# Designing a minibinder for a Norzivirales coat protein

How can a small protein cover a broad, greasy surface while also satisfying the exposed backbone of a β-strand and the charges around the rim? That was the problem posed by this site on a Norzivirales coat protein, where a sheet lies beside a helix. Every structure and binding outcome here was a computed prediction, with no affinity measurement behind it.

The target sequence was: MTFVSDLSVTGGAQTGFTSPVWILVADTPPNAYSKQYACTSSTGTVGVQRYHTGSDPFTVTMERPASFKTPGTVNPATGQLGNVQRNVFTFRVRKGVKPLSGQSPQTMQMEMKISIPAGADSADADSIRAALSLLIGQLNEQSAGIGDALVSGVL

The starting binder, 69 residues long, was: SMEIEVKMDGKDPEGIEFMMALMPMFLAEMAESPEEKKLAKVMLEGMREGMPGPAAENVRKLLEALENS

This is the structural model for those sequences.
């Protein structure tokens, strides 16, 4: 088995990009329950692209729960679970972006948190699958539209 | 109830594409115990259903690998 240290991500079409492929290299993660990758090159992204440097980040960070949570037990007196713990997954992208041509980059940050009640994957897997299918489907179908709206300010 | 929060503080949408492309791989790689693998499998199955064909095929391969690990 050949170990591959680089990752490639195929992006969707955006205004000015056609079939973009981003090359990601393992970077130092913020903690033991996460991974971080730096974008160091790309293809299909003709134009000005700045890749990751120490002062101009282009990273993706992914974090799992530090410890996996399970559901508690039902209180026999009330028939209710108590405080239900959550398994939280965090996904973050940082990208240096210039607020004005000729200026130093500032860090743009995008973050997604997916918080799943412990036990729901056993008790109600269909609901988890449905929610993620909807989220991913909407983001995938509207990624170019979201990009244009953010740039133009028109939704 | 399941909560999903997405925060954006810029004008570069490529971050969404990175999250969508890398989330399945991360979920599959970081699941160690049988219980973690079960949660990861459920999440991957849901994400696959929301993806276009090429991305869905990549997730299918990850599901196969997860089941065999």
């Amino acid at each position: 088995m050949t170990f591959v240290s680089d990752l490639s991500v195929t992006g969707g079409a955006q205004t000015g990009f056609t079939s973009p492929v981003w090359i990601l290299v393992a970077d130092t993660p913020p903690n033991a329950y996460s991974k971080q990758y730096a974008c160091t090159s790309s293809t299909g992204t003709v134009g000005v692209q700045r890749y990751h440097t120490g002062s101009d980040p282009f990273t993706v960070t992914m974090e799992r729960p530090a410890s996996f949570k399970t559901p508690g037990t039902v209180n026999p007196a009330t028939g209710q679970l108590g405080n239900v713990q959550r398994n939280v997954f965090t996904f973050r992208v940082r990208k240096g972006v210039k607020p004005l041509s000729g200026q130093s980059p500032q860090t743009m940050q995008m973050e997604m948190k997916i918080s799943i009640p412990a036990g729901a994957d056993s008790a109600d897997a269909d609901s988890i699958r449905a929610a993620l299918s909807l989220l991913i489907g909407q983001l995938n179908e509207q990624s170019a539209g979201i990009g244009d709206a953010l740039v133009s300010g028109v939704l | 109830s399941m909560e999903i929060e997405v925060k954006m503080d810029g004008k570069d949408p490529e971050g969404i594409e990175f999250m969508m492309a890398l989330m399945p791989m991360f979920l599959a790689e970081m699941a160690e115990s049988p219980e973690e693998k079960k949660l990861a499998k459920v999440m991957l199955e849901g994400m696959r259903e929301g993806m276009p064909g090429p991305a869905a095929e990549n997730v299918r391969k990850l599901l196969e690998a997860l089941e065999n690990s």

The binder's first strand paired with the target's strand from Gln109 to Ser115. Its first helix lay across the sheet, and its second reached the target's helix around Leu132. Each mutant was made by editing the best binder so far, called the reference, and was compared with it.

## Lysine 7 to leucine

Changing lysine 7 to leucine left predicted affinity about the same. Both residues, in the binder's strand, made a backbone hydrogen bond with the target's Glu111, an interaction that needs no particular side chain. The starting design remained the reference.

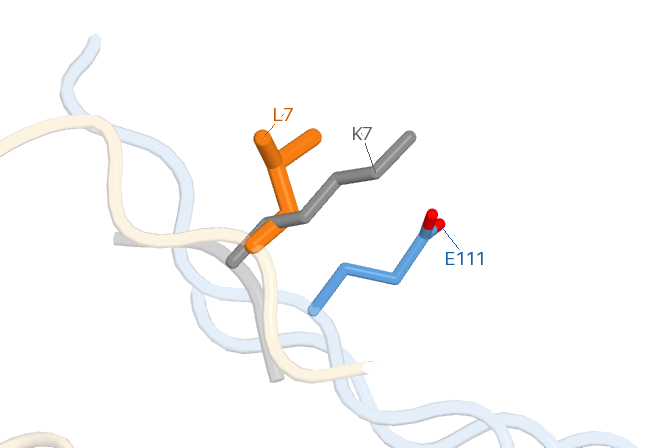
Lysine 7 to leucine beside the target's Glu111, with the old side chain gray, the new one orange and target residues blue. Dashes in these pictures mark polar contacts in a single prediction; a bond that most other predictions lack is treated as absent in the text.

## Glutamate 5 to arginine, phenylalanine 18 to tyrosine, methionine 19 to glycine, leucine 22 to tyrosine

This mutant combined glutamate 5 to arginine, phenylalanine 18 to tyrosine, methionine 19 to glycine and leucine 22 to tyrosine, and came out far behind in the prediction. No reliable binding arrangement emerged. The binder's Phe18, Met19 and Leu22 had covered nonpolar sheet residues, including the target's Trp22, Phe91 and Val60. Adding hydroxyls there while removing a side chain may have spoiled the fit, but no single edit could be blamed.

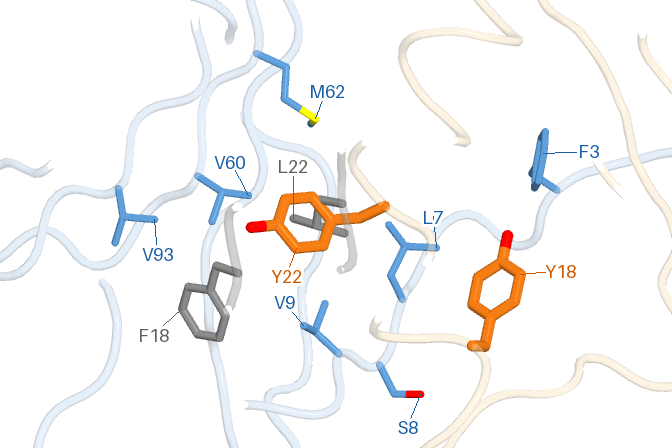
Leucine 22 to tyrosine and phenylalanine 18 to tyrosine, with the target's Val9, Val60, Met62 and Val93.

## Proline 13 to serine

With proline 13 to serine, predicted affinity hardly moved. At the start of the binder's first helix, contact with the target's Gly147 gave way to a hydrogen bond with its Gln14. The exchange was apparently even, and proline stayed.

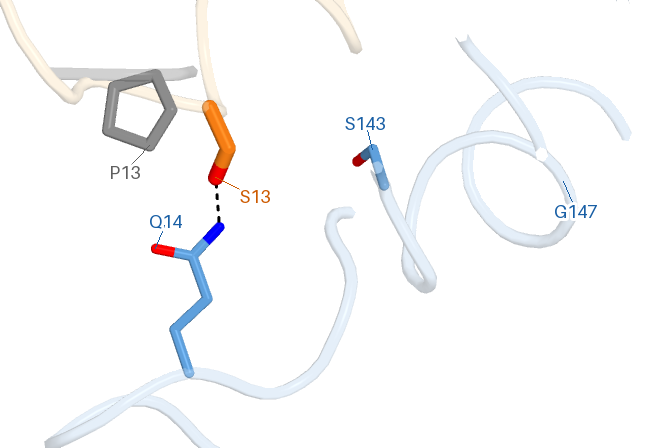
Proline 13 to serine, with the target's Gln14, Ser143 and Gly147.

## Phenylalanine 26 to methionine

Predicted affinity increased greatly with phenylalanine 26 to methionine. In the binder's first helix, the ring had rested against the target's Ser34, Lys35, Met62, Glu63, Arg64 and Phe91. Methionine kept Lys35 and Met62 and reached the target's Tyr37, Val60 and Thr61. A flexible nonpolar chain probably settled into the sheet better than a rigid ring. Farther away, the binder's Asp12 gained a salt bridge to the target's Lys95. This mutant became the reference.

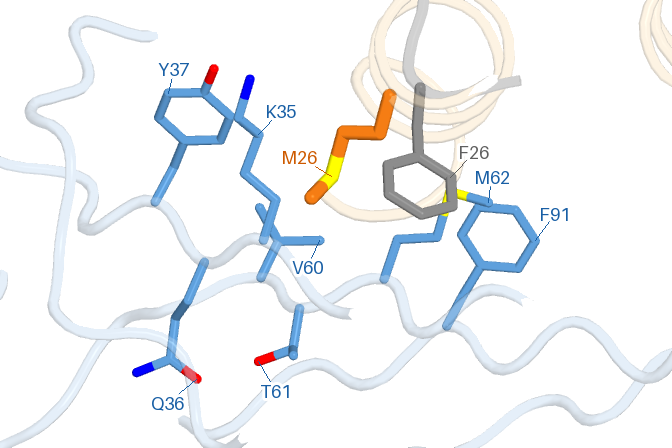
Phenylalanine 26 to methionine among the target's Lys35, Tyr37, Val60, Met62 and Phe91.

## Proline 13 to phenylalanine

The edit proline 13 to phenylalanine lowered predicted affinity. In the reference, proline touched the target's Ser143, whereas phenylalanine found no lasting partner, and the neighboring binder Asp12 lost its salt bridge. Since serine had been tolerated, the ring's bulk was a likelier cause than the loss of proline.

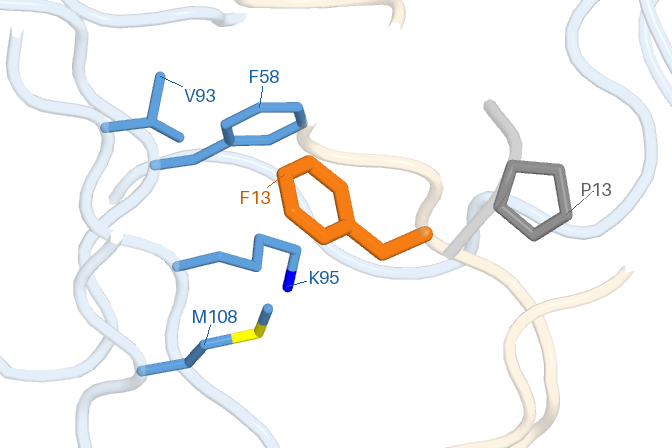
Proline 13 to phenylalanine, with the old binder laid onto the new pose and the target's Phe58, Val93, Lys95 and Met108 drawn.

## Valine 6 to leucine, aspartate 9 to glutamate, glutamate 17 to glutamine, leucine 22 to methionine

Together, valine 6 to leucine, aspartate 9 to glutamate, glutamate 17 to glutamine and leucine 22 to methionine came out ahead in the prediction. The binder's Leu6 still met the target's Met112, and Glu9 added a hydrogen bond to the backbone of the target's Gln109. In the binder's first helix, Gln17, whose amide can both donate and accept, hydrogen-bonded to the target's Gln14 and Ser143. The binder's Met22 kept the old sheet contacts and added the target's Tyr37. The credit could not be divided, and all four edits entered the new reference.

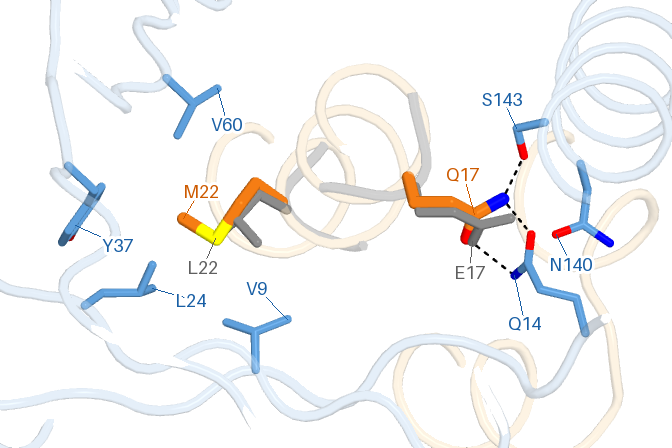
Glutamate 17 to glutamine and leucine 22 to methionine, with the target's Val9, Gln14, Tyr37, Val60 and Ser143.

## Glutamate 9 to lysine, methionine 19 to phenylalanine, lysine 38 to arginine, proline 54 to alanine

For glutamate 9 to lysine, methionine 19 to phenylalanine, lysine 38 to arginine and proline 54 to alanine, predicted affinity was lower. The binder's Lys9 kept only the backbone pairing with the target's Gln109, Phe19 lost the target's Arg92, and Arg38 lacked lysine's salt bridge to the target's Asp121. Binder position 54 had no stable contact either way. Any of these losses might have contributed, and the reference stood.

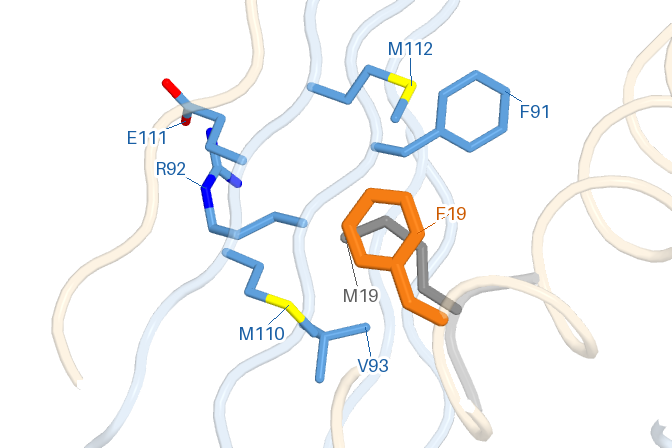
Methionine 19 to phenylalanine, with the target's Phe91, Arg92, Val93, Met110 and Met112.

## Methionine 20 to tryptophan

Taking methionine 20 to tryptophan put the mutant behind in the prediction. From the binder's first helix, methionine had touched the target's Leu139 and Asn140. Tryptophan kept Leu139 but traded Asn140 for Ile136. Its broad ring may have fitted less comfortably against the target's helix.

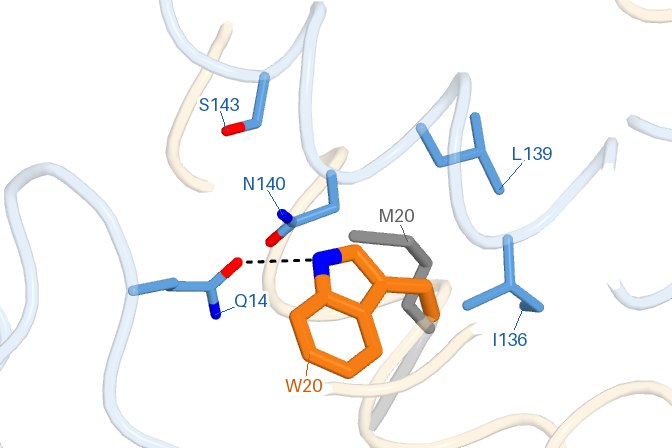
Methionine 20 to tryptophan beside the target's Ile136, Leu139 and Asn140.

## Glutamate 9 to glutamine, proline 13 to tyrosine, lysine 38 to alanine, methionine 47 to valine

Predicted affinity fell steeply with glutamate 9 to glutamine, proline 13 to tyrosine, lysine 38 to alanine and methionine 47 to valine. The binder's Tyr13 gained a hydrogen bond to the backbone of the target's Ser143, and Val47 still reached the target's Leu132 and Ile136. However, the binder's Gln9 lost the extra bond to the target's Gln109, while Ala38 gave up both the salt bridge to the target's Asp121 and the hydrogen bond to its Ser122. Those polar losses were plausible causes, though none was tested alone.

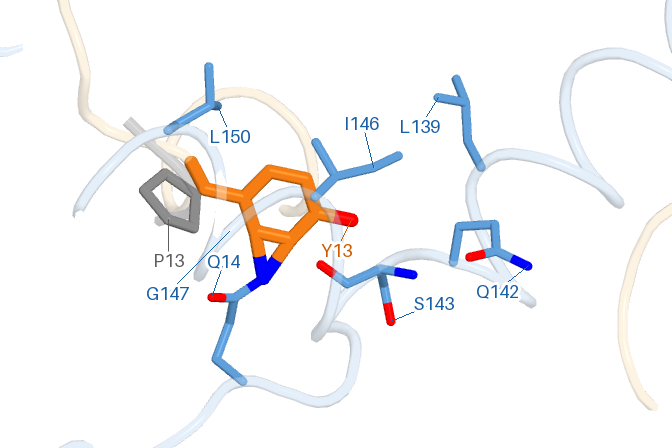
Proline 13 to tyrosine near the target's Ser143, Ile146 and Gly147.

## Serine 1 to tryptophan, aspartate 12 to methionine, methionine 20 to threonine, alanine 21 to valine

The combination of serine 1 to tryptophan, aspartate 12 to methionine, methionine 20 to threonine and alanine 21 to valine decreased predicted affinity. The binder's Trp1 kept a backbone bond to the target's Arg86, and Val21 leaned on the target's Val9. The binder's Met12 reached the target's Met110 but could form no salt bridge to Lys95, and Thr20 lost the target's Asn140. The added nonpolar contact apparently did not compensate.

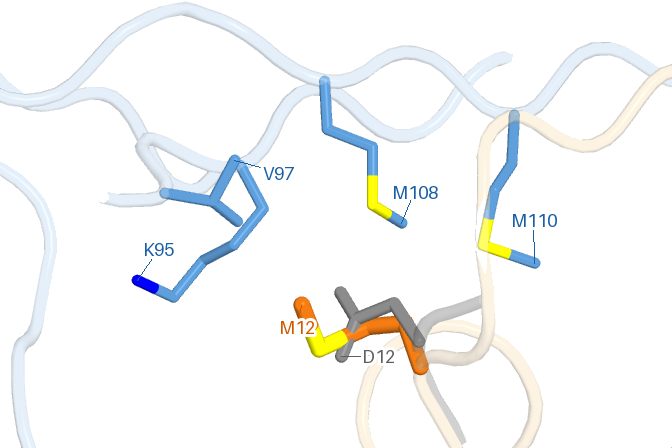
Aspartate 12 to methionine, with the target's Lys95, Met108 and Met110.

## Leucine 39 to lysine

Predicted affinity was lower after leucine 39 to lysine. From the binder's second helix, leucine had nestled among the target's Phe68, Phe89, Ile116 and Asp121. Lysine formed a salt bridge with Asp121 but let go of Phe89 and Ile116. The ion pair probably could not repay the cost of a charge in a largely nonpolar pocket.

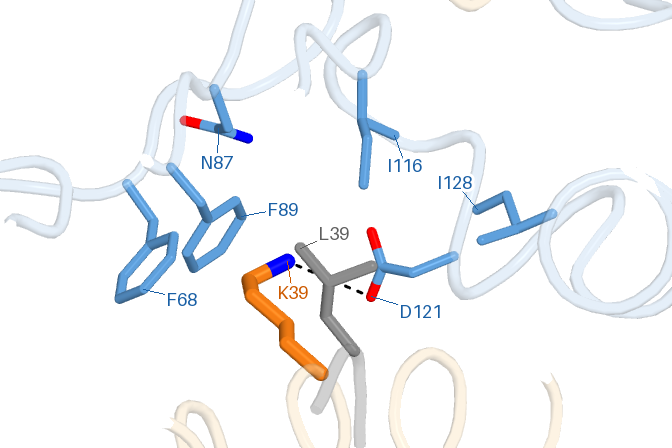
Leucine 39 to lysine among the target's Phe68, Phe89, Ile116 and Asp121.

## Methionine 22 to tyrosine

On its own, methionine 22 to tyrosine came out far behind in the prediction. The ring kept the target's Val9 and Val60 but lost its Leu24 and Tyr37. This patch had accommodated leucine and methionine, so tyrosine was probably too rigid, bulky or polar. That may also explain part of the decline in the earlier mutant carrying Tyr22.

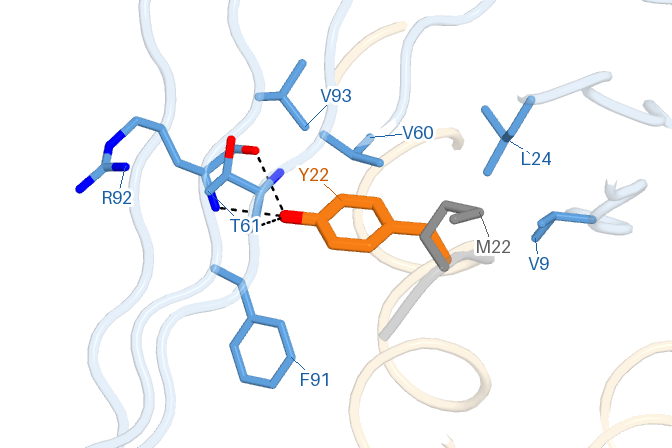
Methionine 22 to tyrosine, with the target's Val9, Leu24, Val60 and Phe91.

## Glutamate 29 to isoleucine

Changing glutamate 29 to isoleucine decreased predicted affinity. Late in the binder's first helix, glutamate had made a salt bridge with the target's Lys35 and a hydrogen bond with its Tyr37. Isoleucine touched both and bonded to Lys35 through its backbone, but a hydrocarbon side chain could not replace the carboxylate's interactions, which likely explained the drop.

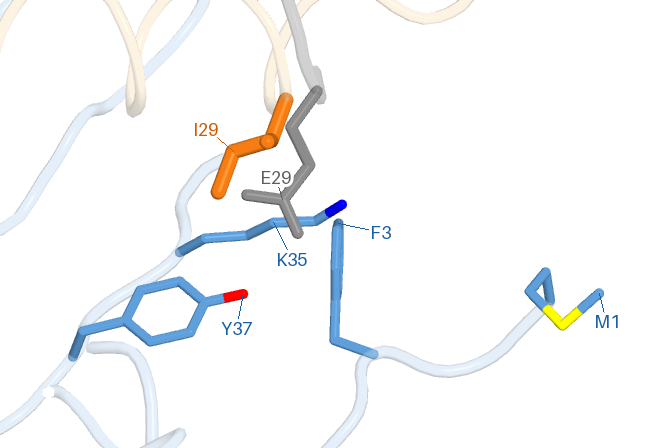
Glutamate 29 to isoleucine beside the target's Lys35 and Tyr37.

## Methionine 8 to phenylalanine, phenylalanine 18 to alanine, methionine 23 to phenylalanine, glutamate 45 to aspartate

With methionine 8 to phenylalanine, phenylalanine 18 to alanine, methionine 23 to phenylalanine and glutamate 45 to aspartate, predicted affinity was much lower. The binder's Phe8 and Phe23 retained their partners, and Asp45 kept the salt bridge to the target's Arg129. The binder's Phe18, though, had filled a hollow lined by the target's Trp22, Leu24, Cys39, Phe58 and Val60, and alanine only grazed the last two. The emptied hollow was the leading suspect, although this edit was not isolated.

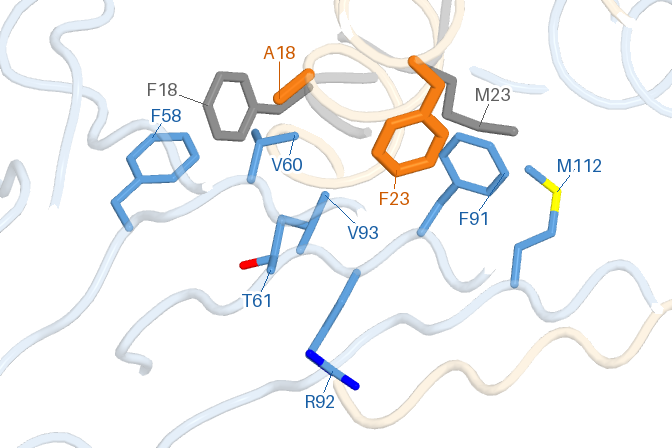
Phenylalanine 18 to alanine and methionine 23 to phenylalanine, with the target's Phe58, Val60, Phe91 and Met112.

## Methionine 47 to aspartate

The edit methionine 47 to aspartate sharply decreased predicted affinity. Methionine, in the binder's second helix, had lain against the target's Leu132 and Ile136, and with aspartate the complex could no longer be placed with confidence. Burying a carboxylate against those hydrocarbons would presumably strip away its water and offer nothing in return.

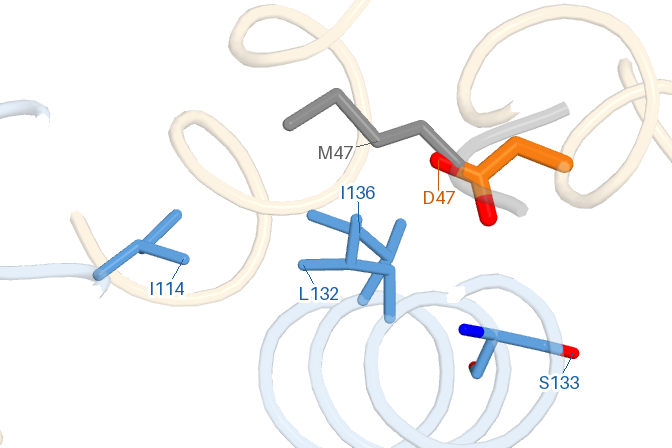
Methionine 47 to aspartate, laid onto the earlier design's pose, with the target's Leu132, Ser133 and Ile136.

## Glutamate 5 to aspartate, glutamate 14 to isoleucine, leucine 39 to isoleucine, asparagine 58 to aspartate

Combining glutamate 5 to aspartate, glutamate 14 to isoleucine, leucine 39 to isoleucine and asparagine 58 to aspartate came out about level in the prediction. The binder's Asp5 preserved strand pairing, and Ile39 kept all of leucine's partners, consistent with a nonpolar pocket. The binder's Ile14 added the target's Trp22 and Lys95, while Asp58 lost a hydrogen bond to the target's Thr10. Gains and losses may have cancelled, and none of the edits was kept.

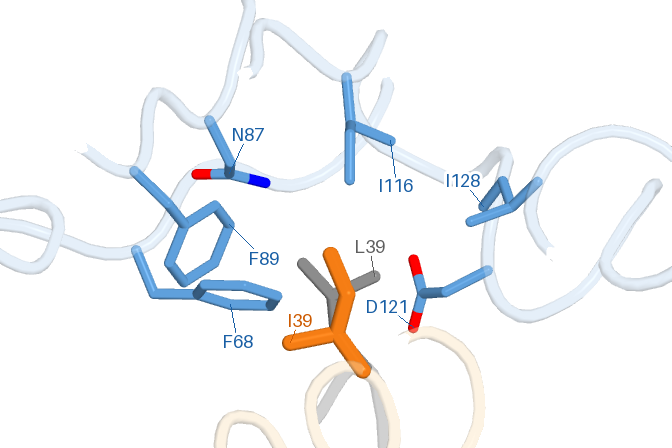
Leucine 39 to isoleucine among the target's Phe68, Phe89, Ile116 and Asp121.

## Proline 13 to isoleucine, methionine 20 to asparagine, methionine 26 to glutamine, glutamate 35 to aspartate

A mutant with proline 13 to isoleucine, methionine 20 to asparagine, methionine 26 to glutamine and glutamate 35 to aspartate fell behind in the prediction. The binder's Ile13 and Asp35 kept their contacts, but Asn20 lost the target's Asn140. The binder's Gln26 bonded to the backbone of the target's Lys35 and lost Thr61. Placing amides where methionines had met nonpolar surface may have been costly, though the effects could not be separated.

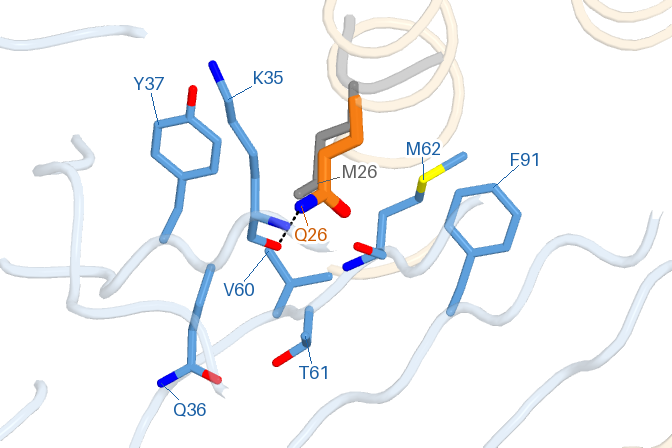
Methionine 26 to glutamine, with the target's Lys35, Tyr37, Val60, Thr61 and Met62.

## Methionine 30 to valine

Predicted affinity was essentially unchanged by methionine 30 to valine. At the end of the binder's first helix, valine kept the target's Ser34, Lys35, Met62 and Arg64 and added Glu63 and Phe89. Elsewhere, the binder's Glu9 lost its backbone pairing with the target's Gln109, perhaps offsetting the gain. Methionine stayed.

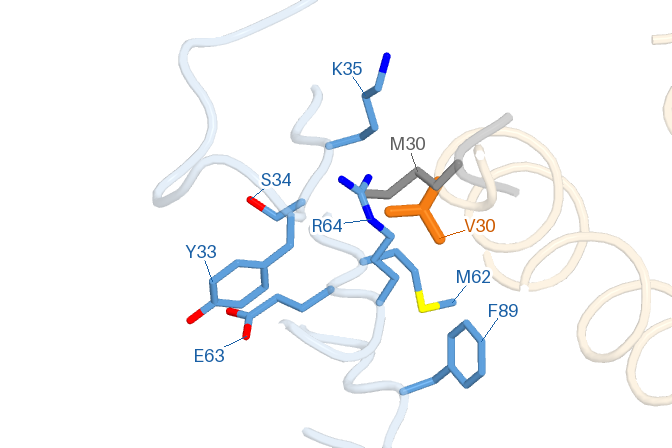
Methionine 30 to valine, with the target's Ser34, Lys35, Met62, Arg64 and Phe89.

## What this target wants from a binder

The best design carried valine 6 to leucine, aspartate 9 to glutamate, glutamate 17 to glutamine, leucine 22 to methionine and phenylalanine 26 to methionine. Its predicted affinity was far higher than that of the start, and its interface was modelled with confidence.

Its sequence was: SMEIELKMEGKDPEGIQFMMAMMPMMLAEMAESPEEKKLAKVMLEGMREGMPGPAAENVRKLLEALENS

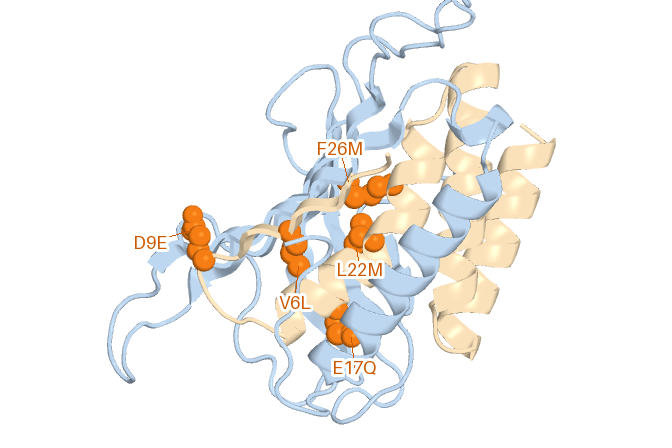
The final complex, with the target pale blue, the binder pale orange and the side chains that differ from the start as orange spheres.

The predictions favored a binder strand paired along the target's Gln109 to Ser115, with some freedom of side chain at binder positions 5 and 7. Over the sheet, they favored flexible nonpolar residues: methionine at binder position 26, the clearest single gain, and methionine or leucine at 22. The binder's Phe18 and Met19 also appeared to carry the interface, although they were changed only in groups. Against the target's helix, methionine suited binder positions 20 and 47, and the pocket by the target's Phe89 took leucine or isoleucine at 39.

At the rim, the predictions favored the binder's Glu29 facing the target's Lys35. Less directly, they supported salt bridges from the binder's Asp12 and Lys38, and hydrogen bonds from its Glu9 and Gln17. They disfavored charges at binder positions 39 and 47, and bulky rings at 13, 20 and 22. A new salt bridge or hydrogen bond was no guarantee of higher predicted affinity when it came at the expense of a good nonpolar fit.